# Designing a nanobody against ParM

The target is the chromosome segregation protein ParM, from Gammaproteobacteria.

Target sequence: MVKTRFSRNQNDALFILALLETKQFNGAVPVAKMRTMISQPRDGELDASNFRKSLHALEDKGCIELLRARDLSLAAKLTRVGRHQAAKVYRERTGKELDVPPVDDEQMTIFDNED

Starting nanobody, numbered sequentially along its chain: QVQLVESGGGLVQPGGSLRLSCAASGINIRFLRVGWYRQAPGKQRELVARSNAGGSTNYADSVKGRFTISRDNDKSTVYLQMNSLKPEDTAVYYCNILVLNYESLTWEDSWGQGTQVTVSS

The two are predicted to dock like this:
């Protein structure tokens, strides 16, 4: 059995994506914004090309989906597989469980209507 | 809520040593940038030492080789070992941690109240 290993950049990206899901942001997150947020506590700006390579590797692991935004910039969102690793990182950093299981909005509406 | 409490300051003779501690409650510092700043009377607050989230450290030129920043992530505590102290090191020393504000999604500085270090004969 081969264990999947994640770099610091990859885990930081997963954490930011998980954090935004707890704020109910449902869209893809611009990669440039992720890079800026990750760079703040570090010694200098992350290299943009190296960060993109890290995200492509994360996509190859099936953890994120990379998308072109309307302005043709690159953006990312978690997959179901990626949410598993993101929950581990979220727990490690915050001490809380990532409790955002997929919920069909139509089913939530059905419950609200029945009430 | 993050609270930072510095300790270990005091009066020391030139050439002496002190170890400052900063207890950080309510926060996991393992993945955060932590540091020490100082402010002498009439001067702006200046960086003394920083331990970055990526593992690198930065020191002000005036303290290199004499001061060492360290941290104990399990205890959420940041340290500054100060050796070969000089009168010019006299200042209030502040613990600093860069924290992510989950409401605004921005990195913000969190500061302690400070601890006085006085180097005098």
């Amino acid at each position: 059995m081969v264990k999947t290993r994640f770099s610091r950049n990859q885990n930081d990206a997963l954490f930011i994506l998980a954090l935004l899901e707890t704020k109910q942001f449902n869209g893809a997150v611009p990669v440039a914004k992720m890079r800026t947020m990750i760079s703040q506590p570090r010694d200098g700006e992350l290299d943009a090309s190296n960060f993109r390579k890290s995200l492509h590797a994360l996509e190859d692991k099936g953890c994120i989906e990379l998308l072109r935004a309307r302005d043709l910039s690159l953006a990312a969102k978690l997959t179901r597989v990626g949410r598993h690793q993101a929950a581990k990182v979220y727990r490690e950093r915050t001490g809380k469980e990532l409790d955002v299981p997929p919920v069909d909005d139509e089913q939530m509406t059905i419950f609200d209507n029945e009430d | 809520q993050v609270q930072l409490v510095e300790s270990g300051g005091g009066l020391v003779q030139p050439g002496g040593s002190l170890r400052l501690s900063c207890a950080a409650s309510g926060i996991n510092i393992r993945f955060l940038r932590v540091g020490w700043y100082r402010q002498a009377p009439g001067k702006q607050r200046e960086l003394v030492a920083r331990s970055n989230a990526g593992g690198s450290t930065n020191y002000a030129d005036s303290v290199k080789g004499r001061f060492t920043i360290s941290r104990d992530n399990d205890k959420s505590t940041v340290y500054l070992q100060m050796n070969s102290l000089k009168p010019e090191d006299t200042a209030v020393y502040y613990c600093n941690i860069l924290v992510l504000n989950y409401e605004s999604l921005t990195w913000e500085d969190s500061w302690g109240q400070g601890t006085q270090v006085t180097v005098s004969s």

All structures and outcomes here are computed predictions, and none has been measured in the laboratory.

## CDR3 and the target's Leu19, Met37 and Pro41

What happens when the binder has valine in place of Leu105 and leucine in place of Trp107?

Prediction: binding is far weaker than for the starting design, which remains the incumbent, or best design so far. In that design, Leu105 rests against the target's Leu19, while Trp107 lies against the target's Gln40 and Pro41 and hydrogen-bonds to the Met37 backbone. Both replacements are smaller, and the mutant cannot be placed reliably on the target.

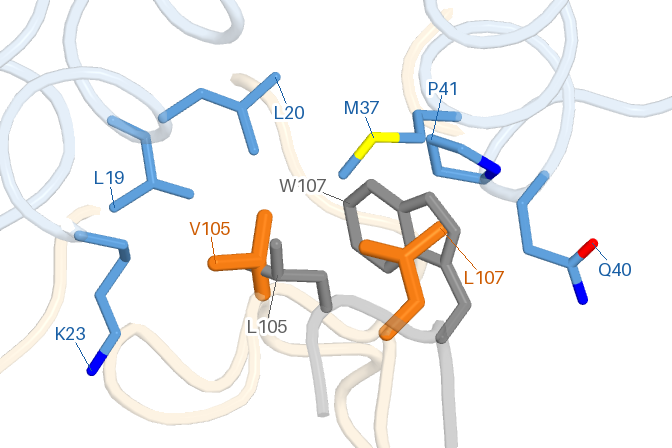
Valine in place of Leu105 and leucine in place of Trp107, with old side chains gray, new ones orange, and target residues, including Leu19, Met37 and Pro41, blue. Each close-up shows one of several predicted models, with close polar atoms joined by dashes; some don't hold up in repeat predictions, and the text doesn't count them.

How does the binder fare with just methionine in place of Trp107?

Prediction: affinity decreases sharply, and the binding position becomes uncertain. Methionine is hydrophobic, but it has neither tryptophan's broad ring nor the NH that can donate a hydrogen bond to the target's Met37 backbone. Greasiness alone seems insufficient here.

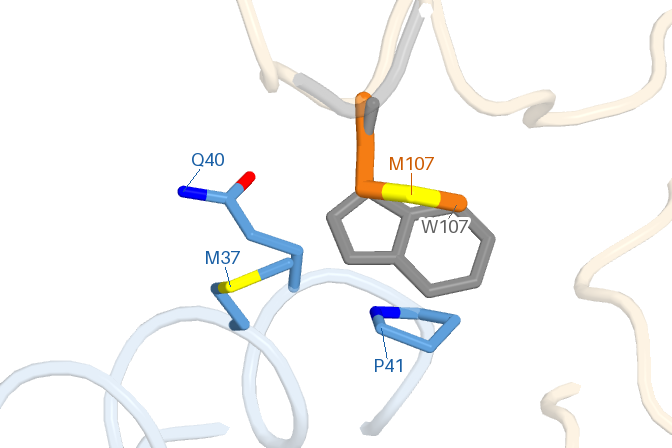
Methionine in place of Trp107, laid onto the earlier design's pose beside the target's Met37, Gln40 and Pro41.

What about threonine in place of Leu98, together with methionine in place of Leu105?

Prediction: this mutant is a poorer binder, with no dependable docking arrangement. The two leucines meet the target's Pro41 and Leu19, respectively. Threonine is shorter and more polar, and methionine more flexible, so either could loosen a nonpolar contact.

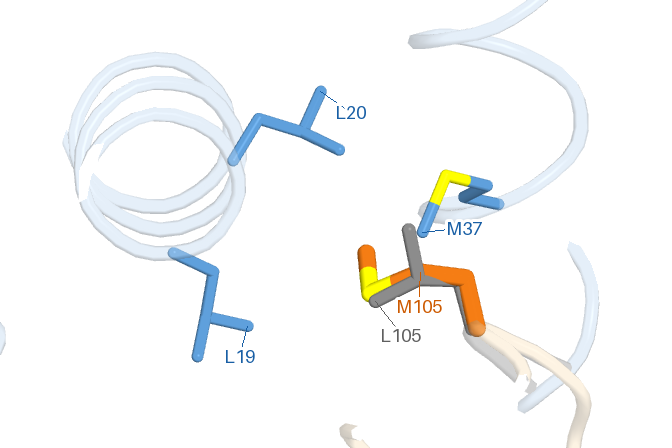
Methionine in place of Leu105, with the target's Leu19, Leu20 and Met37.

What does glutamate in place of Trp107 do?

Prediction: a large loss, leaving the complex ill defined. A charged carboxylate cannot donate a hydrogen bond to a backbone carbonyl, and it is probably a poor cover for the ring of the target's Pro41.

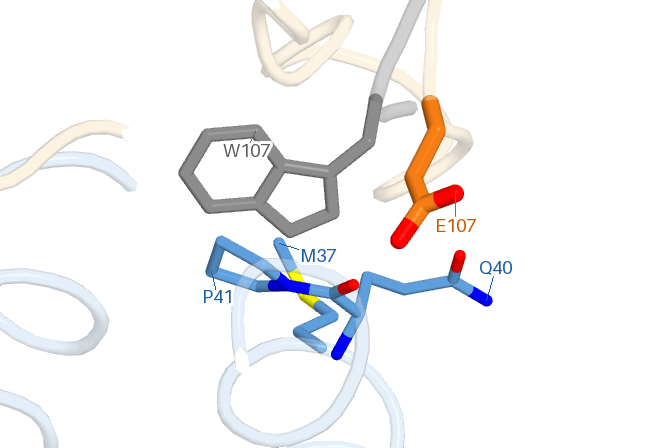
Glutamate in place of Trp107, overlaid on the earlier pose near the target's Met37, Gln40 and Pro41.

## CDR2 and the target's Arg42 and Asp43, with the flanking loops

How does proline in place of Asn52 combine with phenylalanine in place of Trp107?

Prediction: the mutant ranks far worse, and its placement is unclear. The incumbent's Asn52, in CDR2, sits against the target's Arg42 and Asp43. Phenylalanine keeps an aromatic ring at 107 but gives up size and the hydrogen bond to the target's Met37. This pair alone cannot show which replacement is responsible.

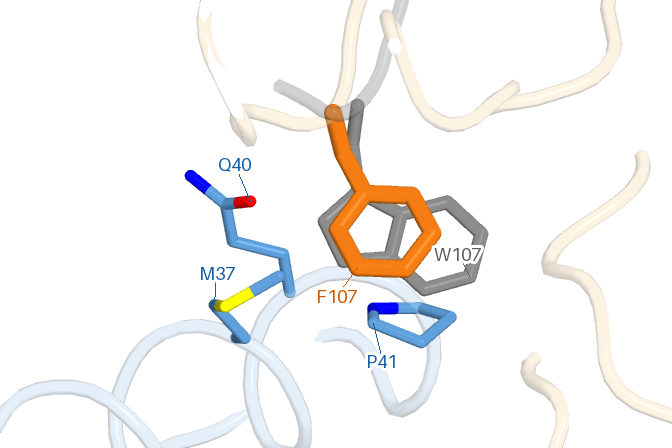
Phenylalanine in place of Trp107, with the target's Met37, Gln40 and Pro41.

Suppose the binder has isoleucine in place of Asn28 and proline in place of Asn52. What follows?

Prediction: affinity is essentially unchanged, and the incumbent stays. In CDR1, Ile28 loses asparagine's hydrogen bond to the target's Glu92 backbone and only skims that region. Pro52 still meets the target's Arg42 and Asp43. The binder's Arg50 gains a salt bridge to Asp43, while its Arg33 and Asn58 lose hydrogen bonds to the target's Gln40 backbone and Asp43, respectively. Since proline can be tolerated, phenylalanine is the likelier cause of the previous loss.

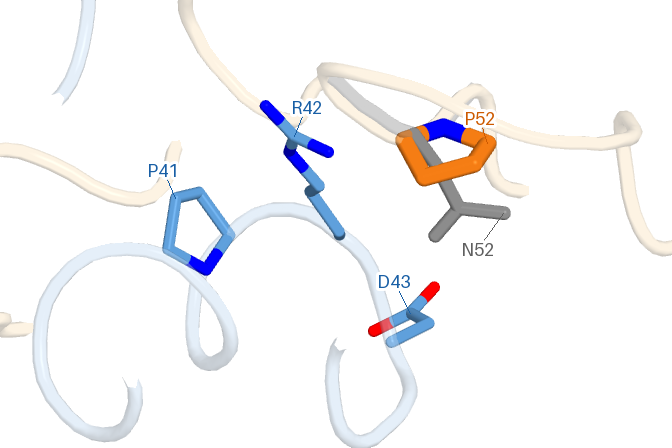
Proline in place of Asn52, beside the target's Pro41, Arg42 and Asp43.

What is the effect of glycine in place of Ser56 plus serine in place of Leu98?

Prediction: binding is much weaker, with no settled orientation. Ser56 only grazes the target's Asp43, whereas Leu98 leans on its Pro41. Shrinking that leucine to a polar serine plausibly leaves a gap, although glycine could also loosen CDR2.

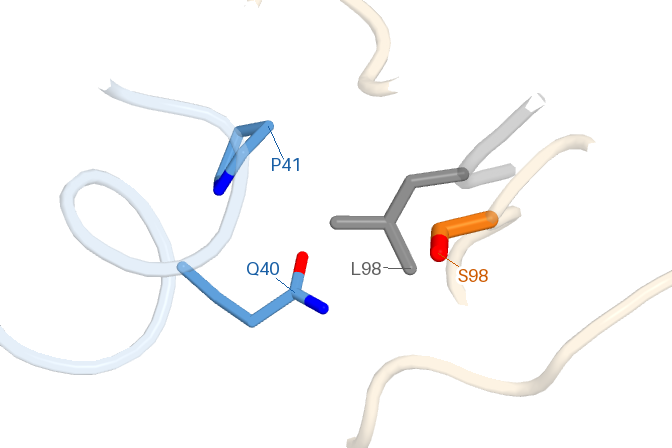
Serine in place of Leu98, near the target's Gln40 and Pro41.

Where do glutamate in place of Asn52 and glutamate in place of Trp107 leave the binder?

Prediction: it ranks far worse, and the modelled complex is unreliable. Glu52 could be repelled by the target's Asp43, but Glu107 caused a large loss by itself, so this mutant says little about position 52.

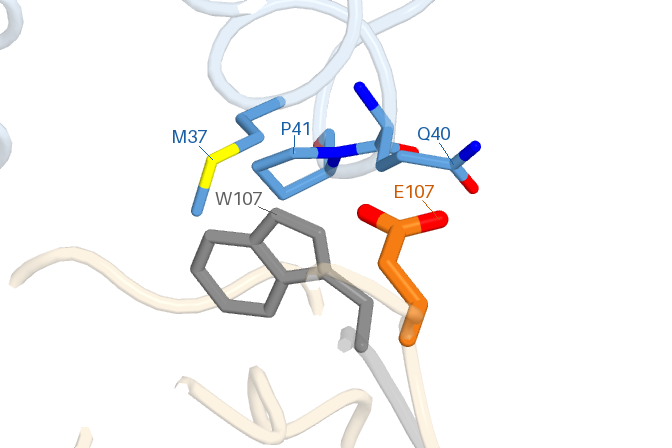
Glutamate in place of Trp107, set onto the earlier pose with the target's Met37, Gln40 and Pro41.

How about serine in place of Asn52 with phenylalanine in place of Leu100?

Prediction: affinity drops steeply, and no clear binding mode emerges. Leu100, in CDR3, nestles against the target's Leu19, where a rigid aromatic ring may fit badly. Serine also offers the target's Arg42 and Asp43 less surface than asparagine does, so the cause remains open.

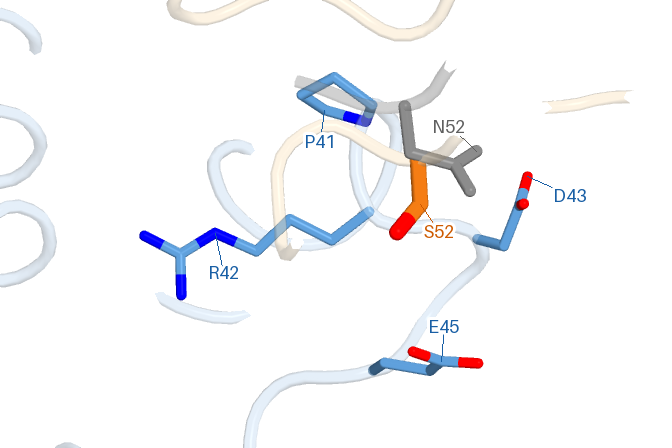
Serine in place of Asn52, with the target's Pro41, Arg42, Asp43 and Glu45.

## Across CDR1, CDR2 and CDR3

What comes of serine in place of Asn28 on its own?

Prediction: binding is weaker. Asn28 hydrogen-bonds to the target's Glu92 backbone, but Ser28 makes no lasting contact. The hydrogen bonds from the binder's Arg33 and Asn58 disappear too. Serine may be too short to reach the target, which even isoleucine brushed.

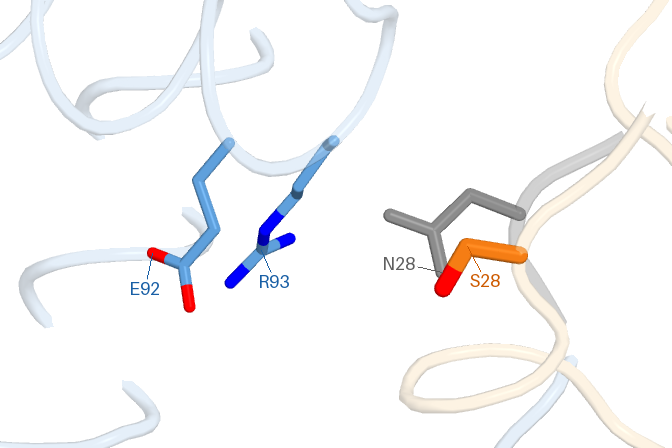
Serine in place of Asn28, near the target's Glu92 and Arg93.

How do glutamine in place of Asn52 and isoleucine in place of Leu98 perform?

Prediction: the mutant ranks worse and cannot be positioned with confidence. Both replacements preserve chemistry while altering shape: glutamine is longer, and isoleucine branches nearer the backbone. The fit around the target's Pro41, Arg42 and Asp43 may be sensitive to such details.

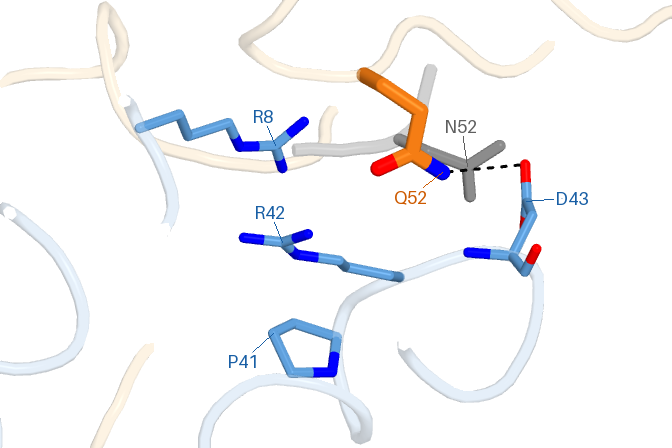
Glutamine in place of Asn52, with the target's Arg8, Pro41, Arg42 and Asp43.

What if the binder carries phenylalanine in place of Arg30 and methionine in place of Leu100?

Prediction: a loss, with the binder's location in doubt. Arg30 makes only glancing contact with the target's Glu92, yet its charge may help near that acid. Methionine may also match the target's Leu19 less well than leucine does. The two effects cannot be separated.

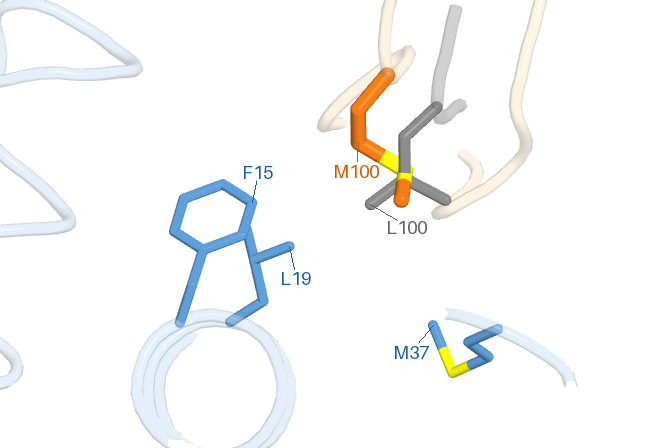
Methionine in place of Leu100, beside the target's Phe15, Leu19 and Met37.

What results from histidine in place of Asn58 and phenylalanine in place of Leu100?

Prediction: this is a much poorer binder, lacking a trustworthy pose. The replacements alter both a hydrogen-bond partner of the target's Asp43 and a nonpolar partner of its Leu19. Both mutants containing Phe100 fall heavily, which casts suspicion on that ring without isolating it.

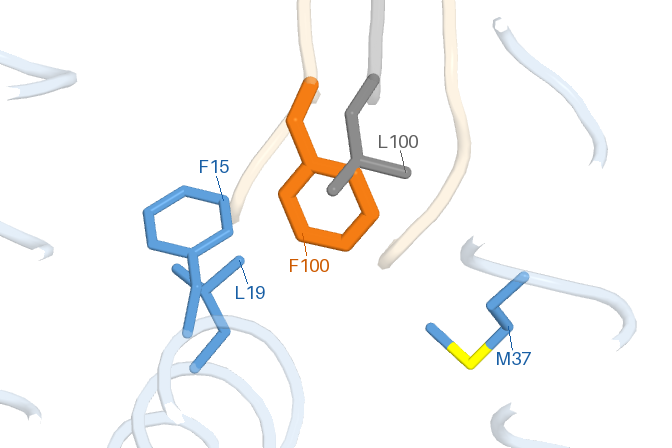
Phenylalanine in place of Leu100, with the target's Phe15, Leu19 and Met37.

What happens with leucine in place of Phe31 and phenylalanine in place of Tyr102?

Prediction: affinity decreases greatly, and the docking is uncertain. Phe31 lies along the target's Glu92 and Arg93, and Tyr102 against its Leu19. The mutant gives up a flat ring at the first position and a polar tip at the second, and either might matter.

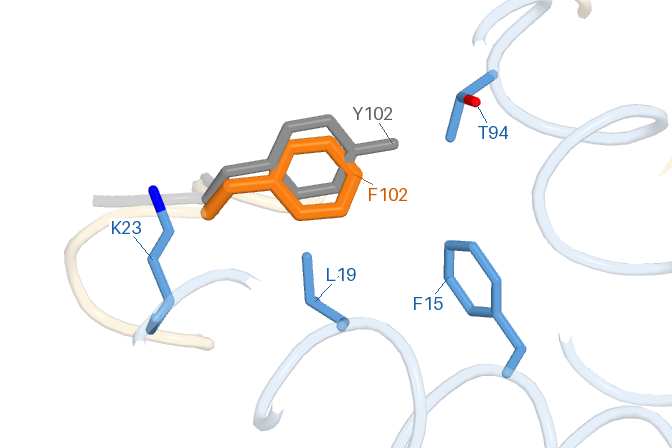
Phenylalanine in place of Tyr102, laid onto the earlier pose among the target's Phe15, Leu19, Lys23 and Thr94.

## CDR1 and the target's Glu92 and Arg93

How does arginine in place of Asn28 compare?

Prediction: it ranks about level with the incumbent and is not adopted. Arg28 keeps the hydrogen bond to the target's Glu92 backbone, though the binder's Arg33 loses its bond to the target's Gln40. The added positive charge forms no salt bridge and brings no evident benefit.

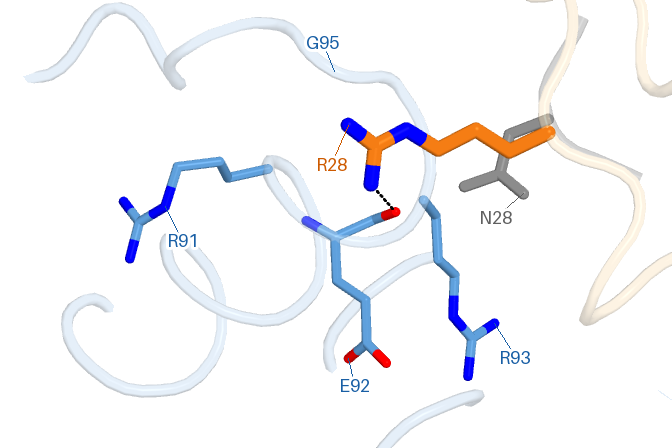
Arginine in place of Asn28, with the target's Arg91, Glu92, Arg93 and Gly95.

What do tyrosine in place of Phe31 and aspartate in place of Glu103 bring?

Prediction: binding is stronger, and this mutant becomes the incumbent. Tyr31 retains the ring's contact with the target's Glu92 and Arg93 and adds a hydrogen bond to Glu92. In CDR3, Glu103 had no steady partner, but the shorter Asp103 forms a salt bridge with the target's Lys23. Either or both may outweigh the loss of the bond between the binder's Arg33 and the target's Gln40.

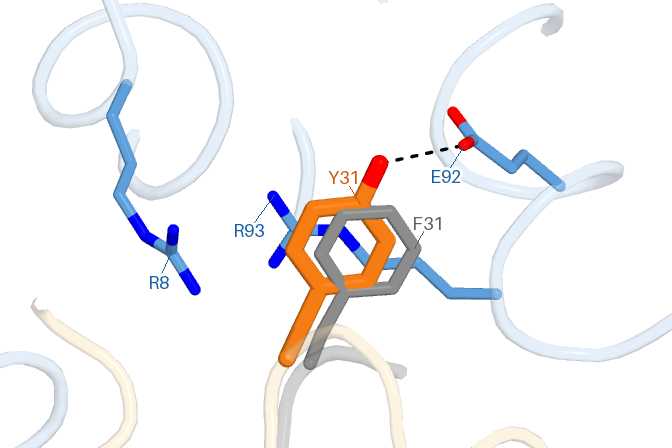
Tyrosine in place of Phe31, beside the target's Arg8, Glu92 and Arg93.

From there, what is the effect of lysine in place of Arg30 and alanine in place of Tyr31?

Prediction: affinity decreases, so neither replacement is kept. Lys30 forms a salt bridge with the target's Glu92, which arginine only brushed. Ala31 still touches the target's Arg93 but loses both the packing and the hydrogen bond with Glu92. The new ion pair apparently cannot make up for the missing ring.

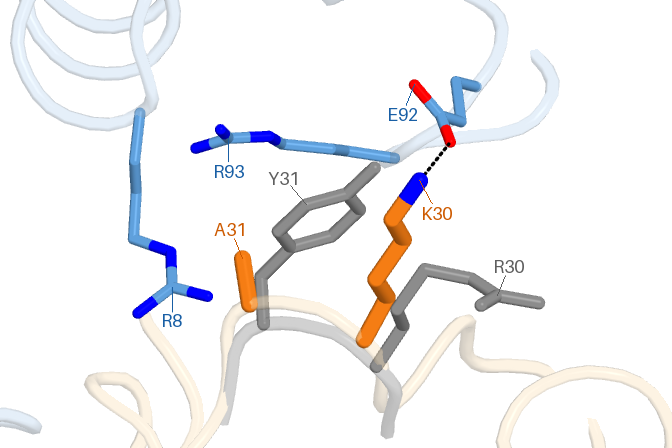
Lysine in place of Arg30 and alanine in place of Tyr31, with the target's Arg8, Glu92 and Arg93.

## Around the target's Asp43, Arg8 and Lys96

What does lysine in place of Asn58 do?

Prediction: a large gain, making this the new incumbent. Asn58 by now only grazes the target's Asp43, and Lys58 has no persistent contact at all. The new contacts arise elsewhere: the binder's Arg33 and Arg50 both form salt bridges with Asp43, and its Tyr31 reaches the target's Arg8. Extra positive charge may favor this arrangement around an acidic residue, but direct contacts of the lysine do not explain the result.

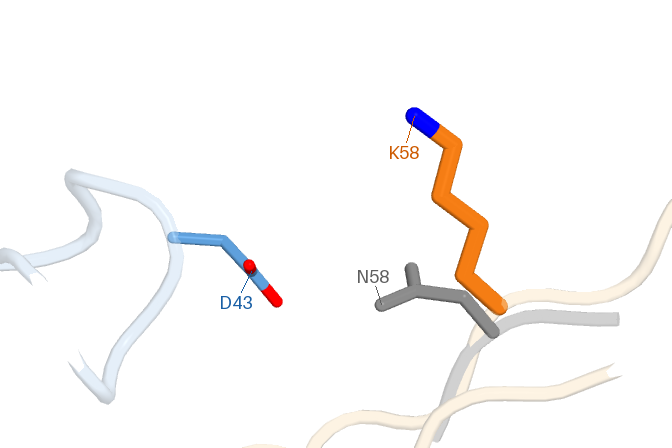
Lysine in place of Asn58, with the target's Asp43.

How does the binder respond to leucine in place of Gly54 and glutamate in place of Tyr102?

Prediction: affinity increases, and both replacements are kept. Gly54 scarcely reached the target's Arg42, whereas Leu54 lies against both Arg8 and Arg42, whose long side chains offer nonpolar surface. Tyr102 had touched the target's Phe15, Leu19 and Thr94, with a backbone hydrogen bond to Lys23. Glu102 keeps only the Leu19 contact but adds a hydrogen bond to the target's Tyr90 and a salt bridge to its Lys96. The binder's Leu100 and Leu105 now also meet the target's Phe15 and Lys23, respectively, while its Asn52 stops packing against Asp43. The gain cannot be assigned to either replacement alone.

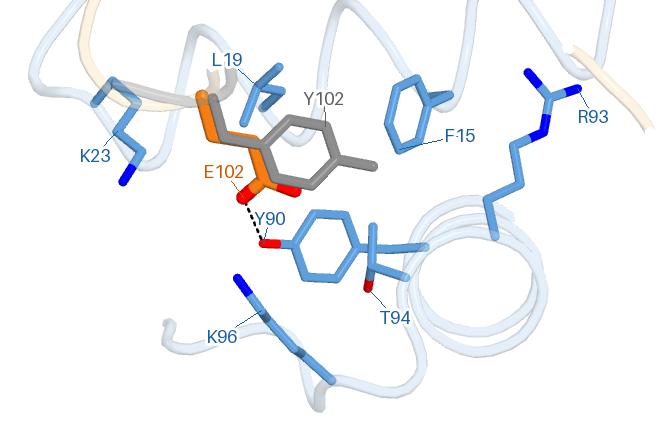
Glutamate in place of Tyr102, among target residues including Leu19, Tyr90 and Lys96.

## What this target wants from a binder

The last mutant is the best overall. It carries Tyr31, Leu54, Lys58, Glu102 and Asp103, ranks far better than the start as a predicted binder, and has a confidently modelled interface.

Final sequence: QVQLVESGGGLVQPGGSLRLSCAASGINIRYLRVGWYRQAPGKQRELVARSNALGSTKYADSVKGRFTISRDNDKSTVYLQMNSLKPEDTAVYYCNILVLNEDSLTWEDSWGQGTQVTVSS

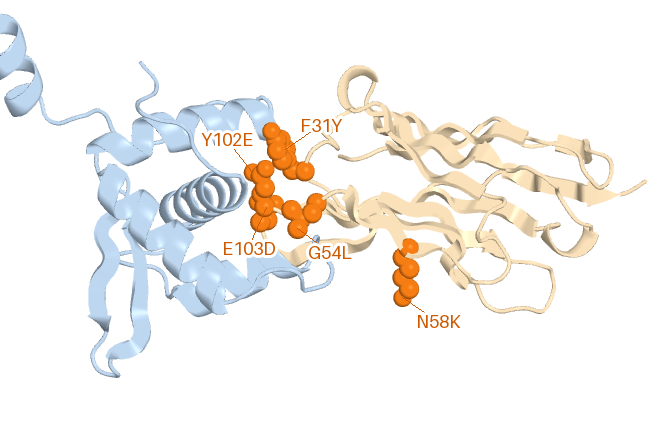
The whole final complex, with the target pale blue, the binder pale orange and the side chains that differ from the start as orange spheres.

The predictions favor a hydrophobic CDR3 core. The clearest preference is tryptophan at 107, covering the target's Gln40 and Pro41 and hydrogen-bonding to the Met37 backbone. Leucines at 98, 100 and 105 meet the target's Pro41 and the patch around Leu19. Every mutant that altered them ranked worse, though each carried a second replacement.

Around that core, the predictions favor complementary charges. Acids at binder positions 102 and 103 pair with the target's Lys96 and Lys23. Arginines at 33 and 50 pair with its Asp43, apparently helped indirectly by lysine at 58. Tyrosine at 31 supplies a ring and a hydrogen bond for the target's Glu92, and asparagine or arginine at 28 reaches that residue's backbone. In CDR2, Asn52 hydrogen-bonds to the target's loop at Arg42, Asp43 and Glu45, the Ala53 backbone bonds to its Arg8 and Pro41, and leucine at 54 rests on its Arg8 and Arg42.

The predictions argue against replacing Trp107, reshaping the core leucines, removing the ring at 31 or shortening position 28 to serine.